Nanobody variants against a Moorena SPOR domain-containing protein

The target was a SPOR domain-containing protein from unclassified Moorena.

Target sequence: MPKQQVVTGHKTTAPPPSQSTKINYYVILDDGSSSGLAKARKIVPGAFLGRFPQGMRIQMGAFRNEAKANALANQLRQQGMSVSIYIP

Starting nanobody, numbered sequentially along the chain: QLQLVESGGGLVQAGGSMRLSCAASGSISGYDQGWHRQAPGKQRELVAAIILGVTVYDDSVKGRFTISRDNTKNTVYLQMNSLKVEDTAVYYCAREERSGDDMWLYWGQGTQVTVSS

Predicted complex (target, then binder):
């Protein structure tokens, strides 16, 4: 069972010292077309075209937490989208 | 500092319903919000969230729980229907610090939900 580090209780405005602040999980669609971007923006208005090693892809979100990225990706897949999580 | 205050928890029989509220002292518009729960002896887990405007649910609650929000009241809700004993936990609301940041930095104190058979 993978352990998820969750800071319990109230936090200050500063990041926890034991947690990375780097964005590591990019939720992308396998589609990089302009028509795909228009559809994607109906669900996530901030979606945009980005360049990834596999080519141009629609970026839906970028996250530091894998569970958050997985939750979004799973929901988008249930809506019929072909979704990958890119980890640099 | 942003403060989050949960309310609405308590004792309910299995099959029952309960609505939790999370009142924020500041704006919730444009931020991700989530409900998490922690049962005794278990790690805190994400239950339901609004992520980039998309509602998401853990598989164990899908179809039974509904997250919603009222931006004019800076309040996030969790409607819980068809409650099961395994839903017993302390429920916490959380908000990210900045838009597009995945860090759940602001947490409420939690509200106990106890589902009896």
């Amino acid at each position: 069972m993978p352990k998820q580090q969750v800071v319990t209780g109230h936090k200050t405005t500063a990041p926890p010292p034991s947690q990375s602040t780097k964005i590591n999980y990019y939720v992308i669609l396998d589609d990089g077309s302009s028509s795909g971007l228009a559809k994607a923006r109906k669900i996530v208005p901030g979606a945009f075209l980005g360049r990834f090693p596999q080519g141009m892809r629609i970026q839906m979100g970028a996250f530091r937490n894998e569970a958050k990225a997985n939750a979004l990706a799973n929901q988008l897949r249930q809506q019929g989208m072909s979704v990958s999580i890119y980890i640099p | 500092q942003l403060q989050l205050v949960e309310s609405g928890g308590g004792l309910v029989q299995a099959g029952g319903s309960m609505r939790l509220s999370c009142a924020a002292s500041g704006s919730i518009s444009g931020y991700d919000q989530g409900w998490h729960r922690q049962a005794p002896g278990k790690q805190r887990e994400l239950v339901a969230a609004i992520i980039l405007g998309v509602t998401v649910y853990d598989d164990s609650v899908k179809g039974r729980f509904t997250i919603s929000r009222d931006n004019t009241k800076n309040t996030v809700y969790l409607q819980m229907n068809s409650l099961k004993v395994e839903d017993t936990a302390v429920y916490y609301c959380a908000r990210e610090e900045r838009s597009g940041d995945d860090m759940w930095l602001y947490w409420g104190q939690g509200t106990q939900v106890t589902v009896s058979s």

All structures and outcomes described here were computed, and none was measured in an experiment.

Variant 1. Leu105→Tyr, in the nanobody's CDR3, was predicted to strengthen binding relative to the starting design. Leucine had only grazed the target's Thr12, Thr13 and Pro16, whereas tyrosine lay against Pro15 and Pro16 in a shifted pose. Aromatic rings pair well with proline, although the benefit may have come simply from a larger side chain. The edit was kept.

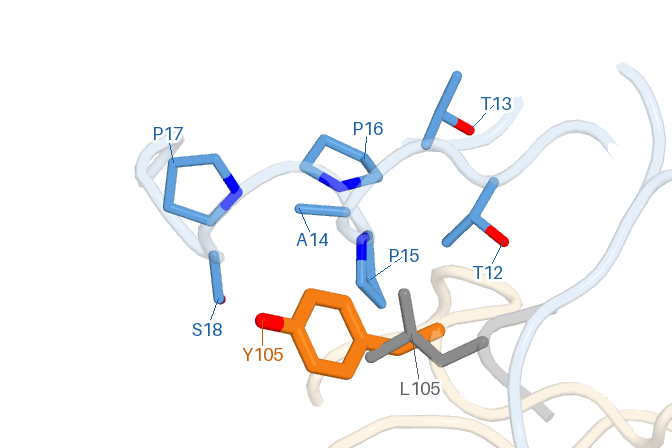
Leu105→Tyr beside target residues Thr12 to Ser18, with the old side chain gray, the new one orange and the target's residues blue. In every panel, a dashed line is a polar contact in that particular model; the discussion ignores those that don't recur across predictions.

Variant 2. Arg98→Ser, also in CDR3, left predicted binding about level with the best design so far. The pose moved, but neither residue held a lasting contact with the target, which may be why the long cationic side chain was dispensable. Arg98 stayed.

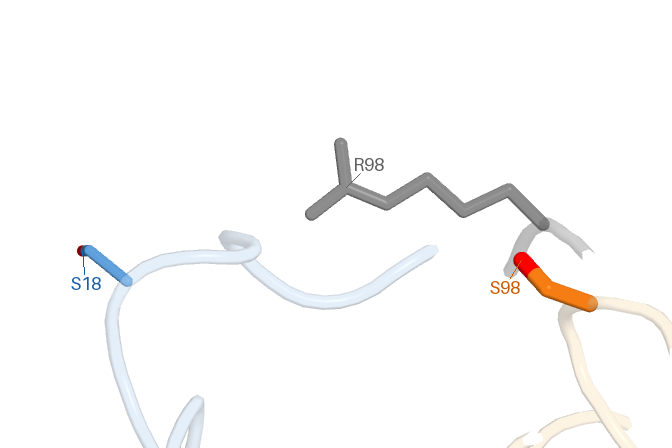
Arg98→Ser, shown with the target's Ser18.

Variant 3. Tyr105→Arg made no appreciable difference to predicted binding. The pose changed, and arginine gave up the ring's contacts with target Pro15 and Pro16 without finding a regular partner of its own. Packing against these prolines therefore seemed inessential, at least when another large residue filled the position. Tyrosine was retained.

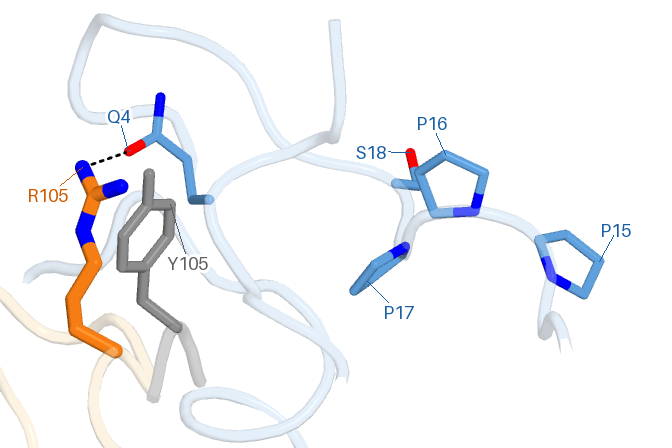
Tyr105→Arg, with target Gln4 and Pro15 to Ser18.

Variant 4. With Gly100→Arg in CDR3, the predicted stability of the complex was essentially unchanged. Neither residue engaged the target consistently. As the nanobody moved, its Asp102 lost a salt bridge to target Arg64 and its Met103 came away from the same residue, at no evident net cost. The edit was not adopted.

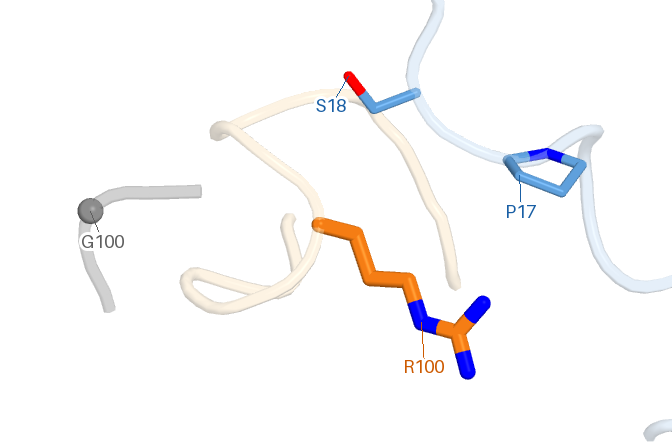
Gly100→Arg near target Pro17 and Ser18, with the old binder laid onto the new pose.

Variant 5. Asp102→Gln in CDR3 brought a large predicted loss. The aspartate had rested against target Phe63 and Arg64, formed a salt bridge with Arg64, hydrogen-bonded to that residue's backbone and made a backbone hydrogen bond to Lys68. With glutamine, the nanobody could not be placed reliably on the target. A longer, neutral side chain probably could not sustain this network, and Asp102 stayed.

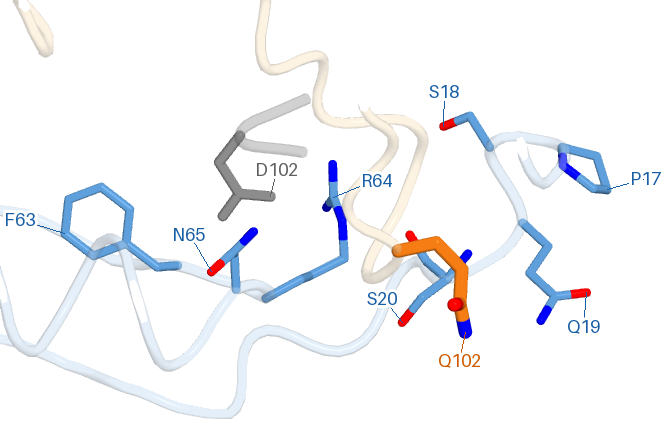
Asp102→Gln laid onto the earlier design's pose, with target Pro17 to Ser20 and Phe63 to Asn65.

Variant 6. Glu96→Asp in CDR3 was predicted to stabilize the complex. Both acids formed a salt bridge with target Lys68, but the pose adjusted and the nanobody's Asp102 gained a hydrogen bond to the backbone of target Asn65. Holding the same charge on a side chain one methylene shorter may have seated the loop more favorably. This became the best design so far.

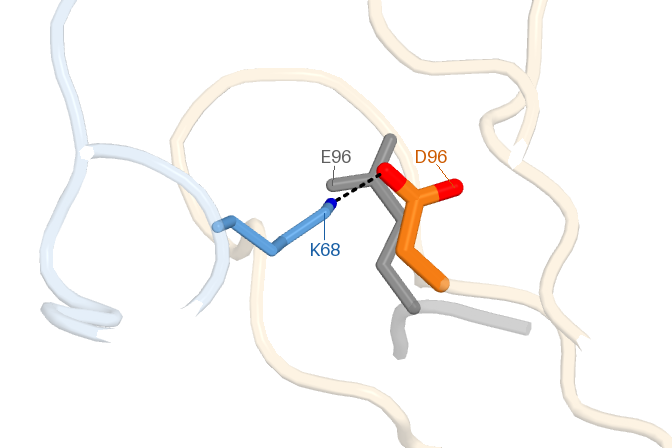
Glu96→Asp beside the target's Lys68.

Variant 7. The CDR3 pair Asp96→Gln/Trp104→His was predicted to weaken binding greatly. Both original residues had engaged target Lys68, the aspartate through a salt bridge and the tryptophan through packing, and no trustworthy bound arrangement emerged without them. Removing a counter-charge and a broad ring together plausibly left the lysine poorly held, though the two effects could not be separated. Neither edit was kept.

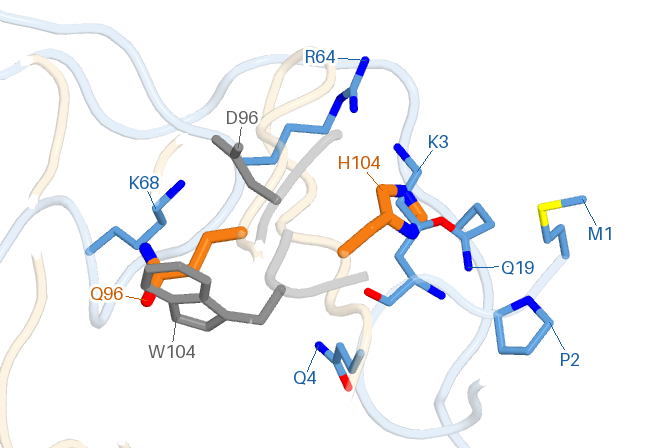
Asp96→Gln/Trp104→His laid onto the earlier design's pose, with target residues including Arg64 and Lys68.

Variant 8. Asp101→Glu/Tyr105→Val, both in CDR3, gave a large predicted loss. In the altered pose, position 101 exchanged its salt bridge with target Arg64 for a backbone hydrogen bond to that residue. Tyr105 had no persistent target contact by this stage, and valine made none. The missing charge pair or the effect of a small, branched residue on loop shape could have been responsible. The pair was dropped.

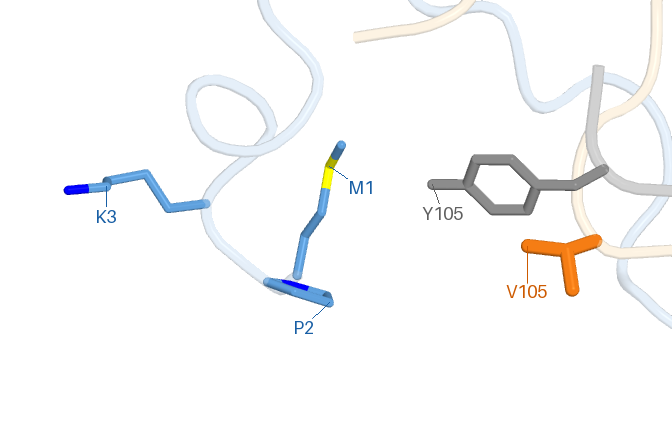
Tyr105→Val, shown with target Met1, Pro2 and Lys3.

Variant 9. Trp104→Tyr was predicted to destabilize the complex. Tryptophan had lain against target Lys68, but tyrosine found no stable contact. The nanobody also moved, and its Asp102 lost both its packing with target Phe63 and Arg64 and its hydrogen bond to the Arg64 backbone. The larger indole ring thus seemed to help position the surrounding loop, and it was retained.

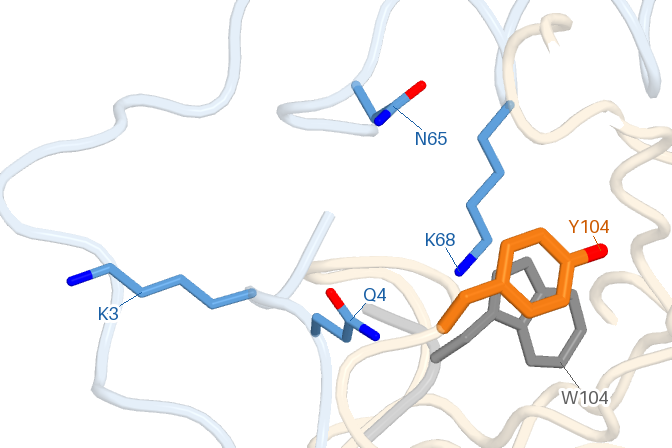
Trp104→Tyr, with target Lys3, Gln4, Asn65 and Lys68.

Variant 10. Trp104→Ser produced a predicted loss. The contact with target Lys68 disappeared, the pose changed, and the nanobody's Asp102 gave up the same interactions as in the tyrosine variant. Since neither a small polar residue nor a smaller aromatic one could stand in, the size and shape of tryptophan probably mattered. The best design so far was unchanged.

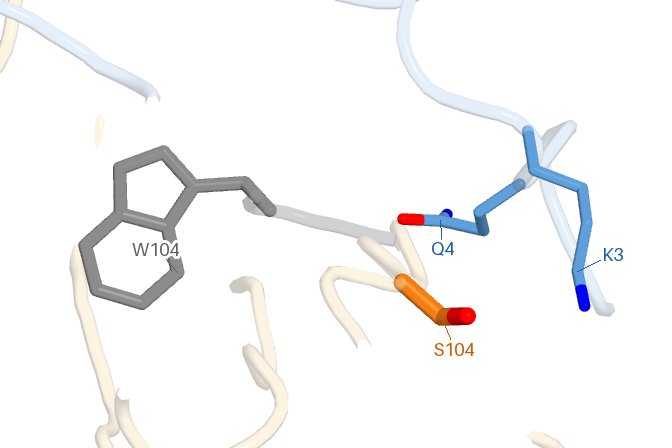
Trp104→Ser near target Lys3 and Gln4, with the old binder laid onto the new pose.

Variant 11. Asp101→Glu/Met103→Asp in CDR3 yielded a predicted gain. Methionine had leaned on target Arg64, whereas in the new pose Asp103 sat against Asn65 and hydrogen-bonded to it and to Ser18. Position 101 lost its salt bridge and only skimmed target Ile23, Ala62, Phe63 and Arg64. The contacts suggested that a carboxylate at 103 suited this polar patch, but the variant isolated neither edit. Both were carried forward.

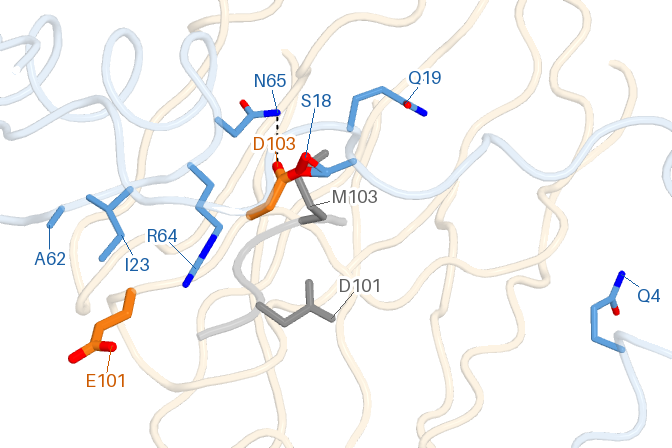
Asp101→Glu/Met103→Asp among target residues including Ser18, Ile23, Arg64 and Asn65.

Variant 12. Leu52→Thr/Asp103→Asn, in CDR2 and CDR3 respectively, was predicted to destabilize the complex severely. Leucine had nestled against target Val44 and Phe63, which the shorter, more polar threonine hardly reached in the shifted pose. Asparagine lost the hydrogen bonds to target Ser18 and Asn65. A hydrophobic contact and a polar one had loosened together, so either edit could have caused the loss. Both were discarded.

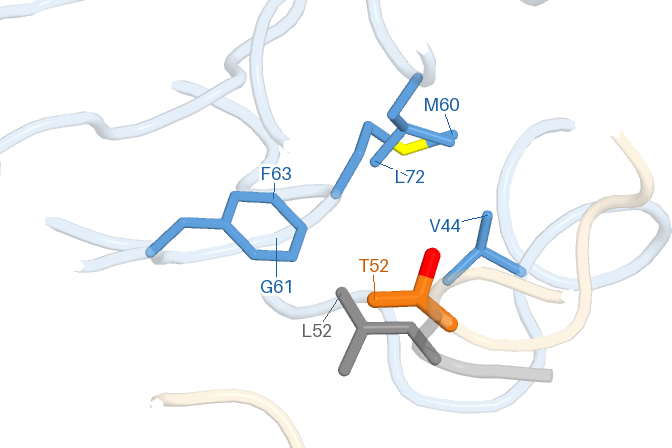
Leu52→Thr, with target Val44, Met60, Gly61, Phe63 and Leu72.

Variant 13. Ile51→Met in CDR2 led to a large predicted loss. Isoleucine had fitted against target Phe63 and Lys68. Methionine kept the lysine contact but, as the pose moved, traded Phe63 for Ala71 and Leu72 on the helix. Hydrophobicity alone was apparently insufficient, and the branched, less flexible isoleucine may have fitted better between strand and helix. Ile51 remained.

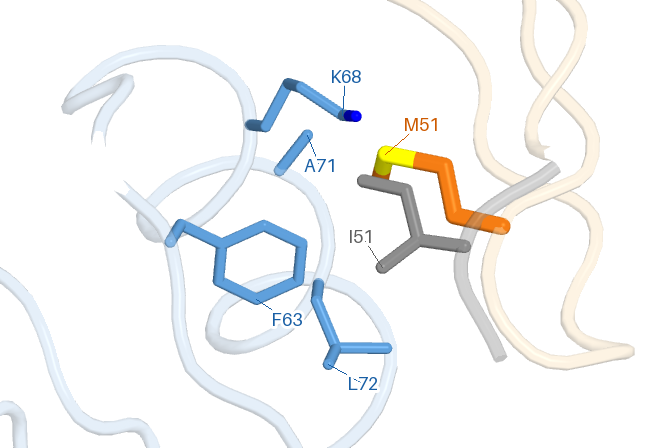
Ile51→Met beside target Phe63, Lys68, Ala71 and Leu72.

Variant 14. Asp32→Asn/Leu52→Arg, in CDR1 and CDR2, was predicted to weaken binding. Asp32 had made close contact and a salt bridge with target Lys68, which the neutral asparagine merely brushed. In the new pose Arg52 still met target Val44 and Phe63, added Gly61 and Leu72, and hydrogen-bonded to the backbones of Gly46 and Met60. The lost salt bridge, or the cost of placing a charge among nonpolar residues, may have outweighed these additions. The pair was set aside.

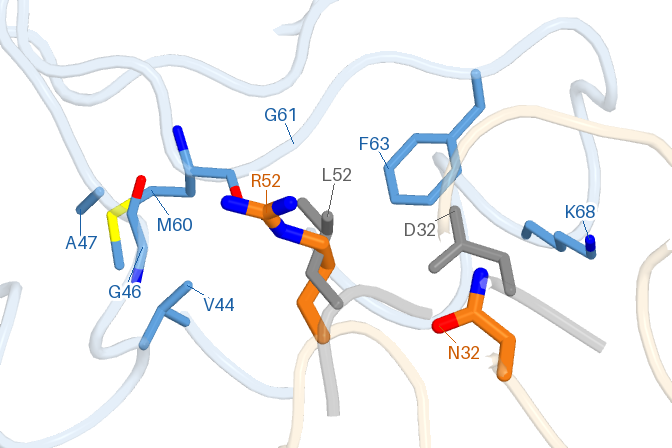
Asp32→Asn/Leu52→Arg, with target residues including Val44, Gly46, Met60, Phe63 and Lys68.

Variant 15. Glu97→Gly in CDR3 was predicted to strengthen binding. Neither residue had a regular partner on the target, so the effect appeared indirect. As the pose adjusted, the nanobody's Asp103 gained hydrogen bonds to the backbones of target Arg64 and Asn65 and settled against Lys68, while its Asp102 lost the Arg64 salt bridge and the backbone hydrogen bond to Lys68. Glycine's backbone freedom may have allowed this rearrangement. The variant became the best design so far.

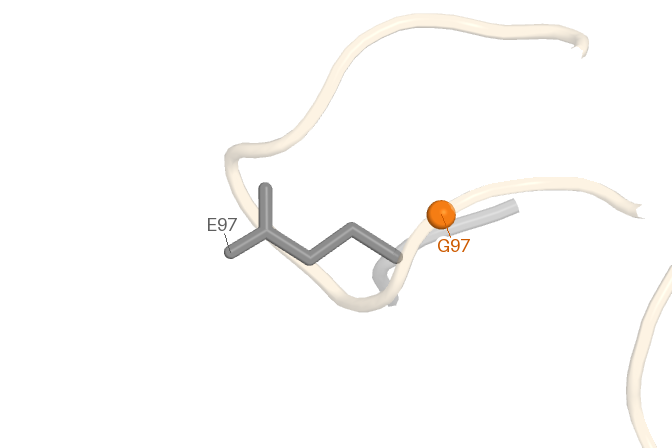
Glu97→Gly, with no target residue near enough to be drawn.

Variant 16. Tyr105→Glu was predicted to weaken binding sharply. Tyrosine had only a glancing contact with target Pro16 and glutamate had no lasting one, so local contacts explained little. In the shifted pose the nanobody's Asp102 regained its bonds to target Arg64 and Lys68, but Asp103 lost its packing with both and its hydrogen bond to the Arg64 backbone. Another negative charge may have disturbed an already acidic loop. Tyr105 was kept.

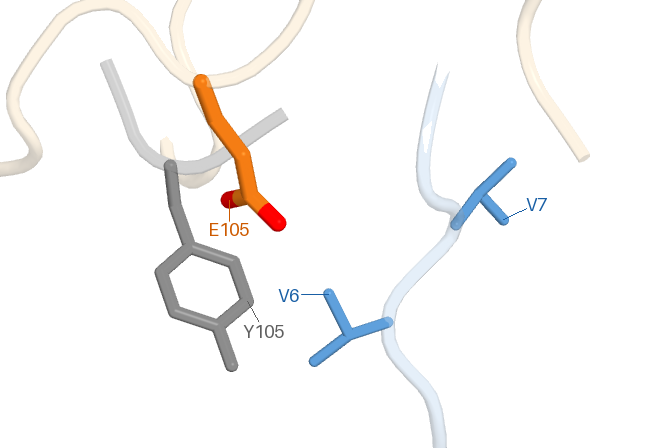
Tyr105→Glu, shown with target Val6 and Val7.

Variant 17. Asp103→Met, a return to the starting residue, caused a large predicted loss. The aspartate had lain against target Arg64, Asn65 and Lys68, hydrogen-bonding to the backbones of the first two and forming a salt bridge with the third. Methionine could form none of these bonds and scarcely reached Asn65 and Lys68. As the nanobody moved, its Gly100 gained a backbone hydrogen bond to target Arg64 and its Ile51 left target Leu72. This single edit supported the value of a short acid at 103, and aspartate stayed.

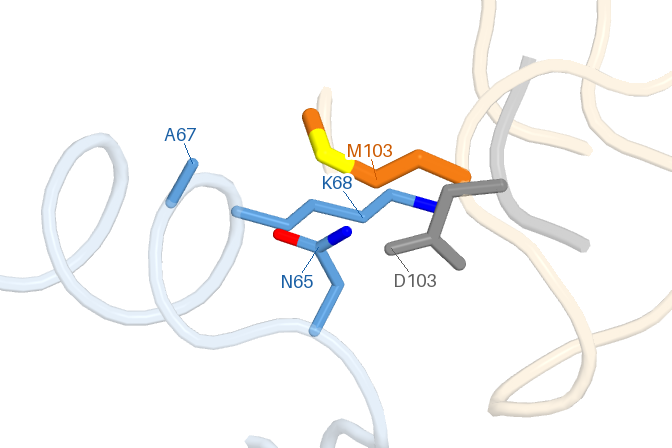
Asp103→Met near target Asn65, Ala67 and Lys68, with the old binder laid onto the new pose.

The best design overall was variant 15, which carried Glu96→Asp/Glu97→Gly/Asp101→Glu/Met103→Asp/Leu105→Tyr, all in CDR3. It represented a large predicted gain over the start, and its interface was modelled with confidence.

Final sequence: QLQLVESGGGLVQAGGSMRLSCAASGSISGYDQGWHRQAPGKQRELVAAIILGVTVYDDSVKGRFTISRDNTKNTVYLQMNSLKVEDTAVYYCARDGRSGEDDWYYWGQGTQVTVSS

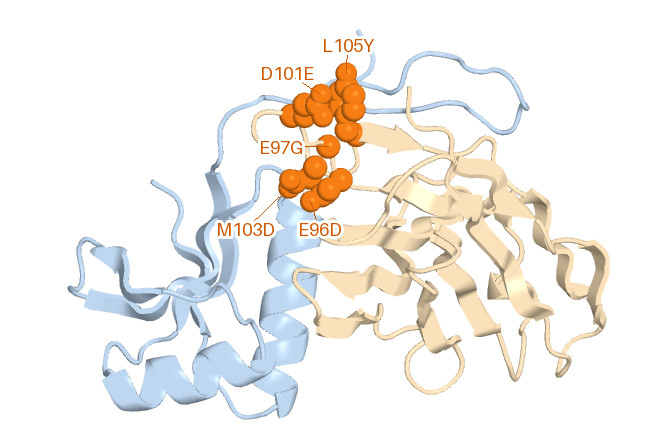
The whole final complex, with the target pale blue, the binder pale orange and the side chains that differ from the start as orange spheres.

Taken together, the predictions favored a binder that surrounded the target's Lys68. The nanobody's Asp32, Asp96 and Asp103 formed salt bridges with it, while Trp104 and Ile51 supplied nonpolar packing. Short acids suited this region: aspartate was preferred to glutamate at 96 and to methionine at 103, where it also bonded to the backbone of the target's Arg64–Asn65 loop. The nanobody's Glu101 added a backbone hydrogen bond to Arg64, though its contribution was never isolated.

Beside this charged center, the favored design presented a hydrophobic CDR2, with Ile51 against target Phe63 and Leu72, and Leu52 against target Val44 and Phe63. The nanobody's Val54 and Val56 lined the target helix around Gln75, and its framework residues Arg44 and Lys62 reached target Val6 and Gln78 respectively, but none of these was varied. Positions with little direct contact also mattered, with glycine preferred to glutamate at 97, and tyrosine or arginine faring best at 105.

The predictions argued against shrinking the nanobody's Trp104, putting methionine at 51 or 103, or putting glutamate at 105. Glutamine at 102 was also costly, although it was tried before Asp102 receded from the interface. Neutralizing Asp32, Asp96 or Asp103, or making position 52 polar or charged, accompanied predicted losses only in paired edits, so those cautions were less certain.